User: My starting design is an antibody Fv: VH: QVQLVQSGAEVKKPGASVKVSCKAFGYTFTDYFIHWVRQAPGQGLEWVGWINPNNGGTNYAQKFQGRVTMTRDTSISTAYMELSRLRSDDTAVYYCARLDYFTRLYDIWGQGTMVTVSS VL: DIQMTQSPSSVSASVGDRVTIACRASESILAMLNWYQQRPGKAPQLLIYAARSLQSGVPSRFSGSGSGTDFTLTINSLQPEDFATYYCQQGYSELLTFGGGTKLEIK
Its target is the probable Fe(2+)-trafficking protein of Pseudoalteromonas translucida: MARTVFCQKLQKEAEGLGFQLYPGEIGEKIFNNISKEAWAQWQHKQTMLINEKHLNMMDPEHRSFLEQQMVGFLFENKEVEIEGYKPPEK

This is the structural model for those sequences.
Amino acid sequence: MARTVFCQKLQKEAEGLGFQLYPGEIGEKIFNNISKEAWAQWQHKQTMLINEKHLNMMDPEHRSFLEQQMVGFLFENKEVEIEGYKPPEK
Amino acid sequence: QVQLVQSGAEVKKPGASVKVSCKAFGYTFTDYFIHWVRQAPGQGLEWVGWINPNNGGTNYAQKFQGRVTMTRDTSISTAYMELSRLRSDDTAVYYCARLDYFTRLYDIWGQGTMVTVSS
Amino acid sequence: DIQMTQSPSSVSASVGDRVTIACRASESILAMLNWYQQRPGKAPQLLIYAARSLQSGVPSRFSGSGSGTDFTLTINSLQPEDFATYYCQQGYSELLTFGGGTKLEIK
């Protein structure tokens, strides 16, 4: 049985994640406040960022950048823009 | 050097329990989930469960519910997996692995602990 | 659960050959596909992440490609040390799953 959260990204009640996926306090915030749908939207953006910006996941600055983009996207209603890339129109 | 170091091989009889340790070095232990994955001889990789070292939360594969307990001691950066009521098909190498939460992959693996269950 | 299917289950090849290993997901996993190499008697080691990004220290003869449901690992100019079993693993769903593995045997 799926749990329901009020999703801060989508601004509605929606199916939540089954368990905490991201560690620490930010991971708890995501688990309690972000729906499965919104998390999937972030996973899509994250994958695009890694590939299009050629992020080295061993580089602490690249990891910090990615975390900042996650927080902005999920909690601050910011669009994720990739330099030189435009998302497909709806 | 980031690494996970596991306890040594174990030989057990059916019905016994085993507790495998996994000590973390070179990183902040509480920042990453630890997953346990086992591999029977000649077989593929089988997920057993994970522990969140930050709060002690766990999640176990249904196959192991009621037989596995995962714990940690943050003061020594060590995770544990205890499997009870052992049977011969629990014979496997048991790995701990650190989950990288961006790409959701196992970037650091312990060396493995062979657990042999024989009568 | 997302099932990961690898093919072939085993392959024999000679040093210098080009080898391609396939991995198929039961539903789209975007590009969240990782590859591991496991040499006999050793723990698996991360080889490729995000479908095509090489982990630090991995030789350039390894490459990955694909997105959605169909992915490949390619080894150009096979070397003796490449004798191993290769696993794909999806990182998209809440429960991570592995493919069944592909054993690469060097003739």
How does it sit?

Advisor: The structures and binding effects here are a model's plausible guesses, not measurements. Binder residues carry HC (heavy chain) or LC (light chain), unprefixed residues are the target's, and numbering is sequential along each chain.

In CDR-H3, HC F102 nestles among Y22, Q46, M57, R63, L66 and E67, while HC D100 forms a salt bridge with R63. HC F33, HC W50 and LC E94 hold the target's L17 to P23 loop. The light chain also lines the helix bearing Q43, H44, I50 and N51.

User: HC F33 touches Q20, L21 and P23, HC W50 touches F19, and LC R52 touches N51. Does HC F33->L/HC W50->M/LC R52->N make binding less effective?

Advisor: Yes, predictably so in the model. HC L33 loses Q20, HC M50 keeps F19, and LC N52 hardly reaches N51. The aromatic rings may cover the target loop better, though no substitution is isolated.

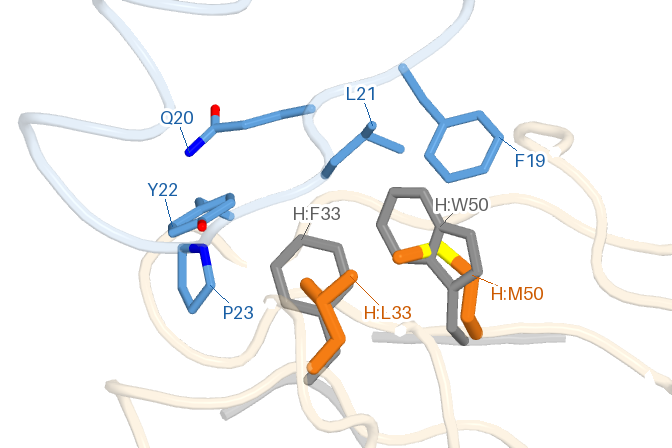
HC F33->L/HC W50->M beside F19, Q20 and P23, with old side chains gray, new ones orange and target residues blue. Each close-up shows one of several predicted models, with close polar atoms joined by dashes; some don't hold up in repeat predictions, and the text doesn't count them.

User: HC Y101 rests on Y22 and P23, and LC Y92's backbone hydrogen-bonds to Q43. Does HC Y101->P/LC R52->K/LC Y92->F strengthen, weaken or preserve binding?

Advisor: Preserves it, by this estimate. HC P101 and LC K52 keep the same partners, while LC F92 leans on A40 and Q43. Neither tyrosine seems essential.

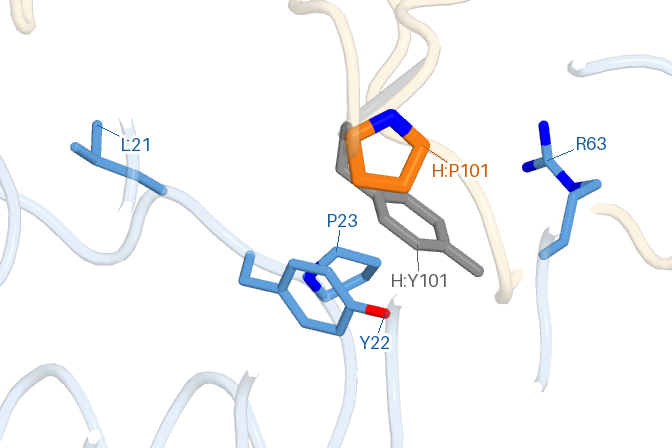
HC Y101->P beside Y22 and P23.

User: HC D31 grazes P23, and LC L30 contacts H44. Does HC D31->S/LC L30->I/LC R52->K outperform the starting design?

Advisor: Yes, it is predicted to, and it becomes the template for subsequent rounds. LC I30 adds Q43, while HC S31 and LC K52 keep their contacts. A closer fit against the helix may contribute.

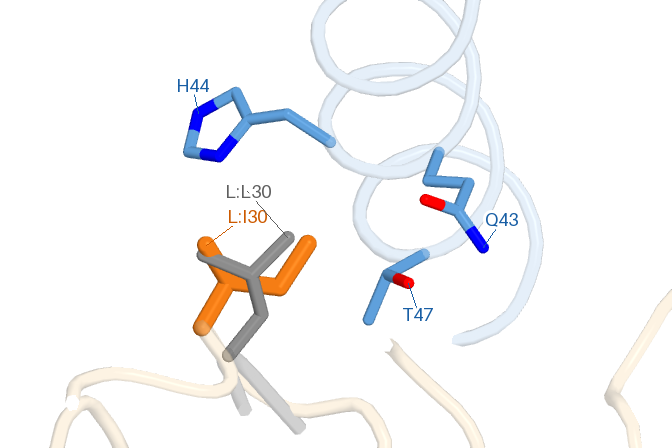
LC L30->I beside Q43 and H44.

User: HC T103 skims Q46, I50 and M57. Framework residue LC Y49 contacts I50 and M57 and hydrogen-bonds to L55's backbone. LC E94 bonds to the G18 and F19 backbone and pairs with K36. How does HC T103->W/LC Y49->W/LC E94->H affect affinity?

Advisor: Predicted affinity falls sharply. HC W103 presses on Q46, T47 and I50, but HC F102 loses packing against Y22 and Q46. LC W49 drops the L55 bond, and LC H94 keeps only contact with F19. Added bulk apparently cannot replace those polar anchors.

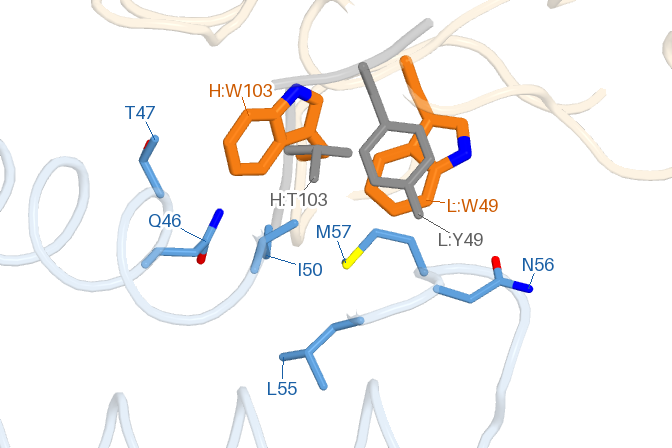
LC Y49->W/HC T103->W beside Q46, I50 and L55.

User: HC N52 brushes Q20, and LC A31 brushes T47. Does HC N52->G/HC T103->Y/LC A31->T make binding less effective?

Advisor: No, it is modelled as equally effective. HC G52 has no stable contact, HC Y103 reaches I50, M57 and L66, and LC T31 hydrogen-bonds to N51. HC F102 loses packing against Q46 and M57, perhaps cancelling the gains.

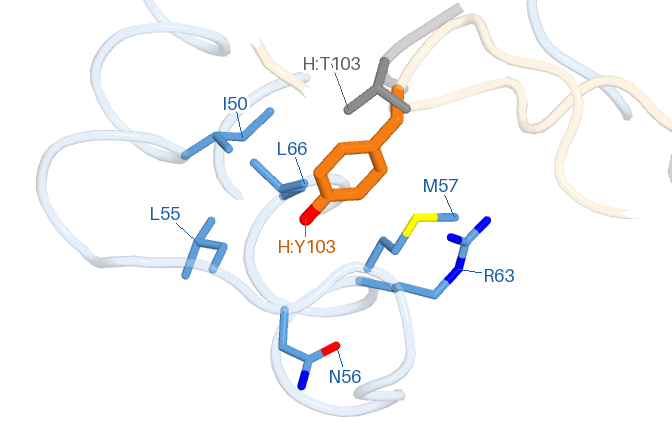
HC T103->Y beside I50, M57 and L66.

User: HC F102 fills its pocket, LC I30 contacts Q43 and H44, and LC A50's backbone bonds to N51. What is your estimate for HC F102->L/LC I30->S/LC A50->H?

Advisor: Binding weakens slightly, by this estimate. HC L102 gives up packing against Q46 and L66, LC S30 hydrogen-bonds to H44, and LC H50 trades N51 for T47. The new polar contacts may not quite repay the losses.

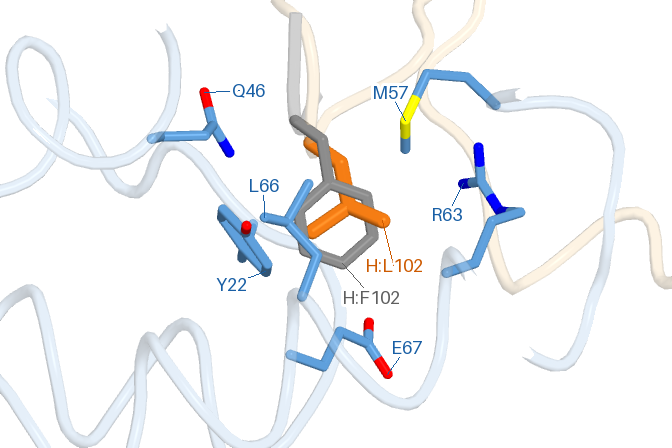
HC F102->L beside Y22, Q46 and L66.

User: HC F33 now touches Q20 and P23, HC Y101 touches Y22 and P23, and LC Y92 bonds to Q43. Does HC F33->Y/HC Y101->P/LC Y92->F outperform the template?

Advisor: No, they are predicted to perform alike. HC Y33 hydrogen-bonds to Q20's backbone, HC P101 keeps its partners, and LC F92 adds A40. Lost light-chain packing against F19 and N51 may offset this.

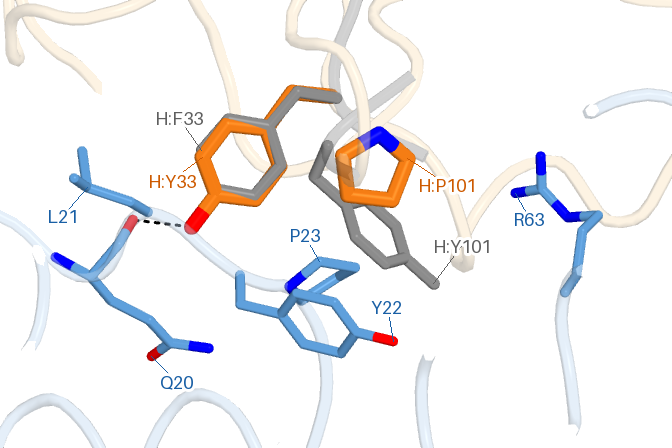
HC F33->Y/HC Y101->P beside Q20, Y22 and P23.

User: HC N54 has no stable contact, while LC I30 and LC Y92 both meet Q43. Evaluate HC N54->D/LC I30->G/LC Y92->F.

Advisor: Computed affinity increases, making this the template. HC D54 stays free and LC G30 only grazes H44, but LC F92 spans A40, Q43 and H44, and LC A31 and LC M32 settle against T47. Since earlier rounds with LC F92 are neutral, glycine may be making room for the ring.

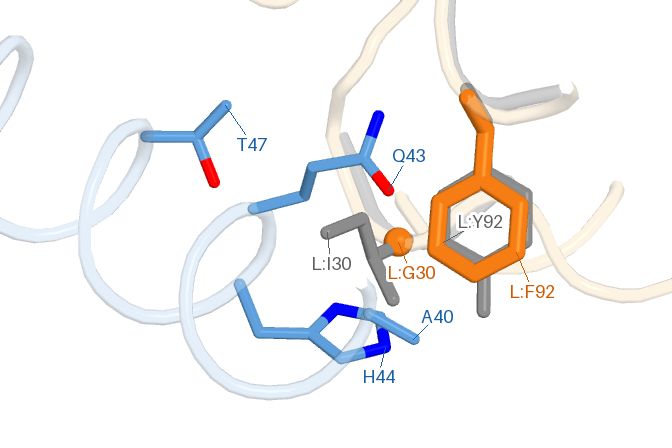
LC Y92->F/LC I30->G beside A40, Q43 and H44.

User: HC Y101 still contacts Y22 and P23, LC I29 skims H44, and LC A31 meets T47. Does HC Y101->P/LC I29->V/LC A31->G make binding less effective?

Advisor: No, it is expected to be equally effective. HC P101 holds both partners, LC V29 leaves the target, and LC G31 scarcely reaches T47. These CDR-L1 contacts look individually modest.

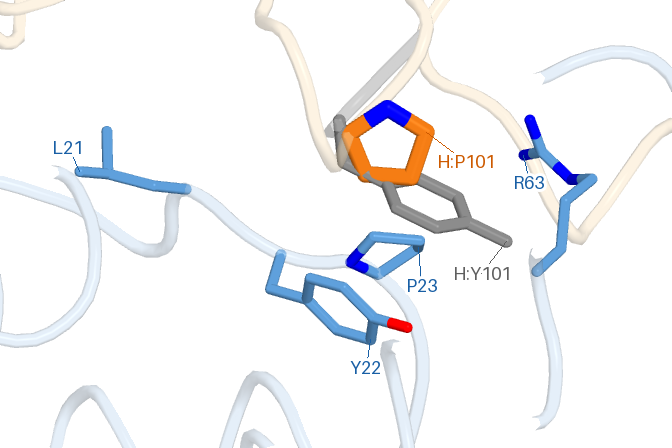
HC Y101->P beside L21, Y22 and P23.

User: HC L105, in CDR-H3, has no lasting target contact. Does HC Y101->P/HC L105->S/LC I29->V strengthen, weaken or preserve binding?

Advisor: Strengthens it slightly, by this estimate, and it becomes the template. HC P101 keeps its partners, while HC S105 and LC V29 make no stable contact. Elsewhere, HC F33 regains L21 and LC S56 meets M58. Comparison with the previous round suggests an indirect effect of serine, a benefit from keeping LC A31, or both.

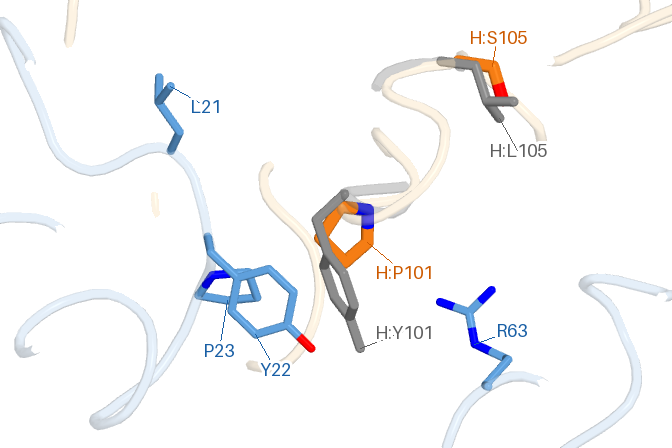
HC Y101->P/HC L105->S with Y22, P23 and R63.

User: HC Y32 hydrogen-bonds to R63, HC P101 rests on Y22 and P23, and LC M32 on Q43 and T47. Does HC Y32->R/HC P101->F/LC M32->R outperform the template?

Advisor: No, it is predicted to underperform by far. LC R32 bonds to Q43 and T47, but HC R32 puts a positive charge beside R63. HC F101 reaches W39 and M70, while HC F102 loses Y22 and its Q46 bond. Repulsion and a disturbed CDR-H3 are plausible causes.

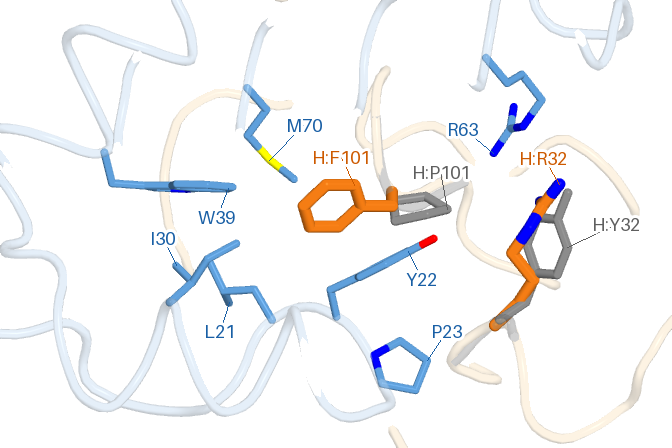
HC P101->F/HC Y32->R beside Y22, W39 and R63.

User: HC T103 grazes I50 and M57, LC A50 bonds to N51, and LC S56 touches M58. How does HC T103->K/LC A50->Y/LC S56->F affect affinity?

Advisor: Modelled affinity drops steeply. HC K103 meets M57 and LC F56 keeps M58. LC Y50 abandons N51 for Q46, T47 and I50, while LC A31 and LC M32 lose T47. The ring may crowd the helix, consistent with the milder decline in the LC H50 variant.

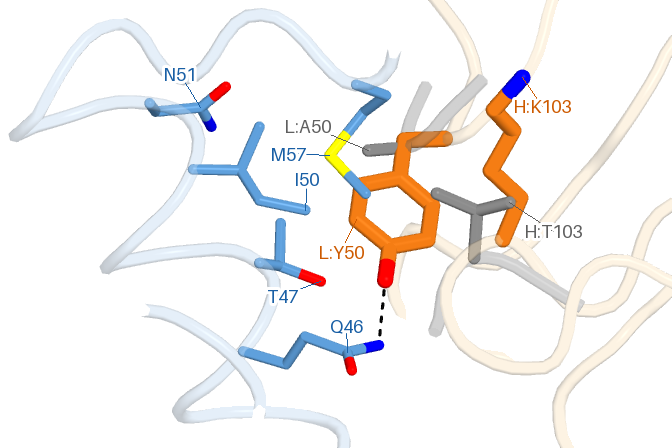
LC A50->Y/HC T103->K beside T47, I50 and M57.

User: HC S31 brushes P23, HC F33 covers Q20, L21 and P23, and HC F102 occupies its pocket. Does HC S31->M/HC F33->M/HC F102->V make binding less effective?

Advisor: Yes, less effective in the prediction. HC M31 still brushes P23, HC M33 retains only L21, and HC V102 only Q46 and M57. Valine is probably too short, and losing the HC F33 ring again accompanies a decline.

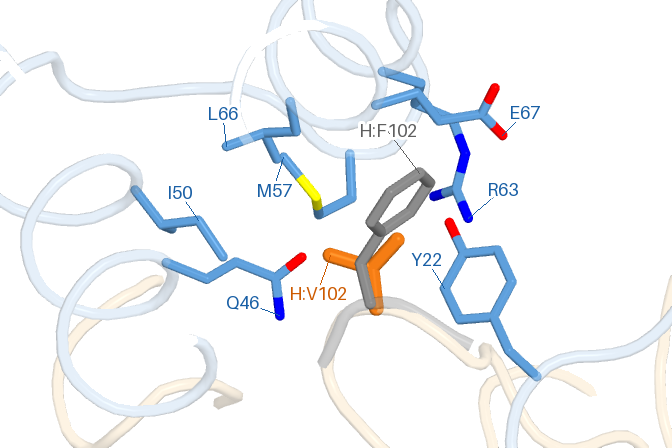
HC F102->V beside Y22, Q46 and M57.

User: HC G57 lacks a stable contact, and LC A31 rests on T47. What is your estimate for HC G57->A/HC F102->L/LC A31->G?

Advisor: Binding is preserved, by this estimate. HC A57 stays free, LC G31 loosens from T47, and HC L102 keeps Y22, M57, R63, L66 and the Q46 bond. Leucine seems adequate, so its earlier slight decline may reflect the accompanying substitutions.

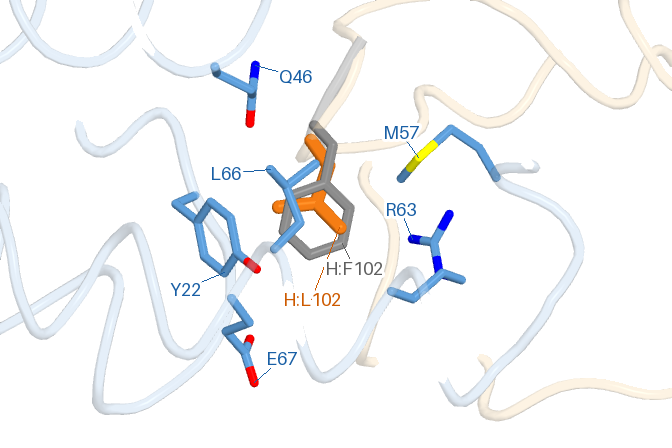
HC F102->L beside M57, R63 and L66.

User: LC S53 hydrogen-bonds to N51, and LC Q55 skims M58. Does HC F102->Q/LC S53->Y/LC Q55->V outperform the template?

Advisor: No, their predicted binding is alike. HC Q102 keeps most pocket contacts and hydrogen-bonds to R63, LC Y53 adds I50, and LC V55 rests on M58. Reach may matter more than aromaticity in this pocket.

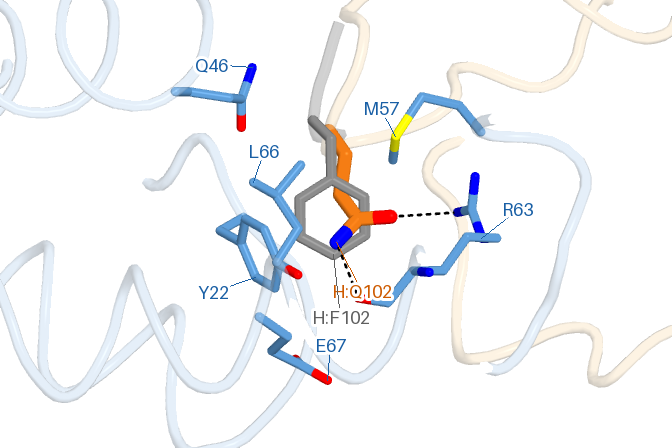
HC F102->Q beside Y22, R63 and L66.

User: Which design ranks best overall?

Advisor: The template from round ten, predicted to bind far better than the start: VH: QVQLVQSGAEVKKPGASVKVSCKAFGYTFTSYFIHWVRQAPGQGLEWVGWINPDNGGTNYAQKFQGRVTMTRDTSISTAYMELSRLRSDDTAVYYCARLDPFTRSYDIWGQGTMVTVSS VL: DIQMTQSPSSVSASVGDRVTIACRASESVGAMLNWYQQRPGKAPQLLIYAAKSLQSGVPSRFSGSGSGTDFTLTINSLQPEDFATYYCQQGFSELLTFGGGTKLEIK

It carries HC D31->S/HC N54->D/HC Y101->P/HC L105->S and LC I29->V/LC L30->G/LC R52->K/LC Y92->F, and its interface is modelled with confidence.

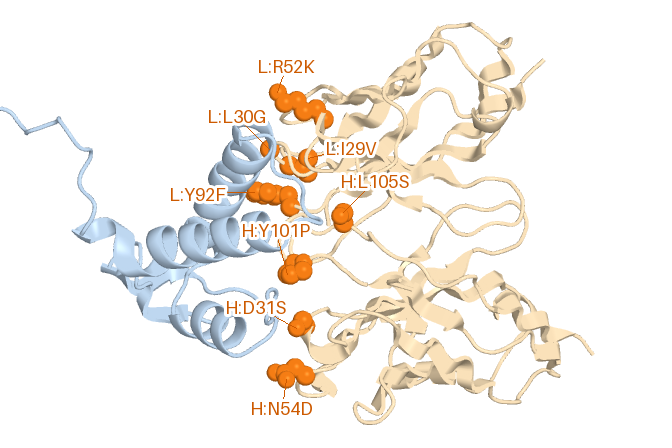
The final complex, with the target pale blue, the binder pale orange and side chains that differ from the start as orange spheres.

User: What does this target want from a binder?

Advisor: Substitutions come in groups, so individual preferences are inferred. At HC 102, the predictions favor enough reach to span Y22, M57 and R63, as phenylalanine, leucine and glutamine provide. Along the target loop, they favor aromatics at HC 33 and HC 50, proline or tyrosine at HC 101, and glutamate at LC 94 for backbone hydrogen bonds. R63 suits HC D100 and HC Y32. Along the helix, they favor LC F92 with tiny LC G30, a small LC A50, and LC Y49 bonding to the adjoining loop.

They disfavor positive charge beside R63, valine at HC 102, bulk at LC 50, and trading the hydrogen bonds of LC Y49 and LC E94 for larger side chains.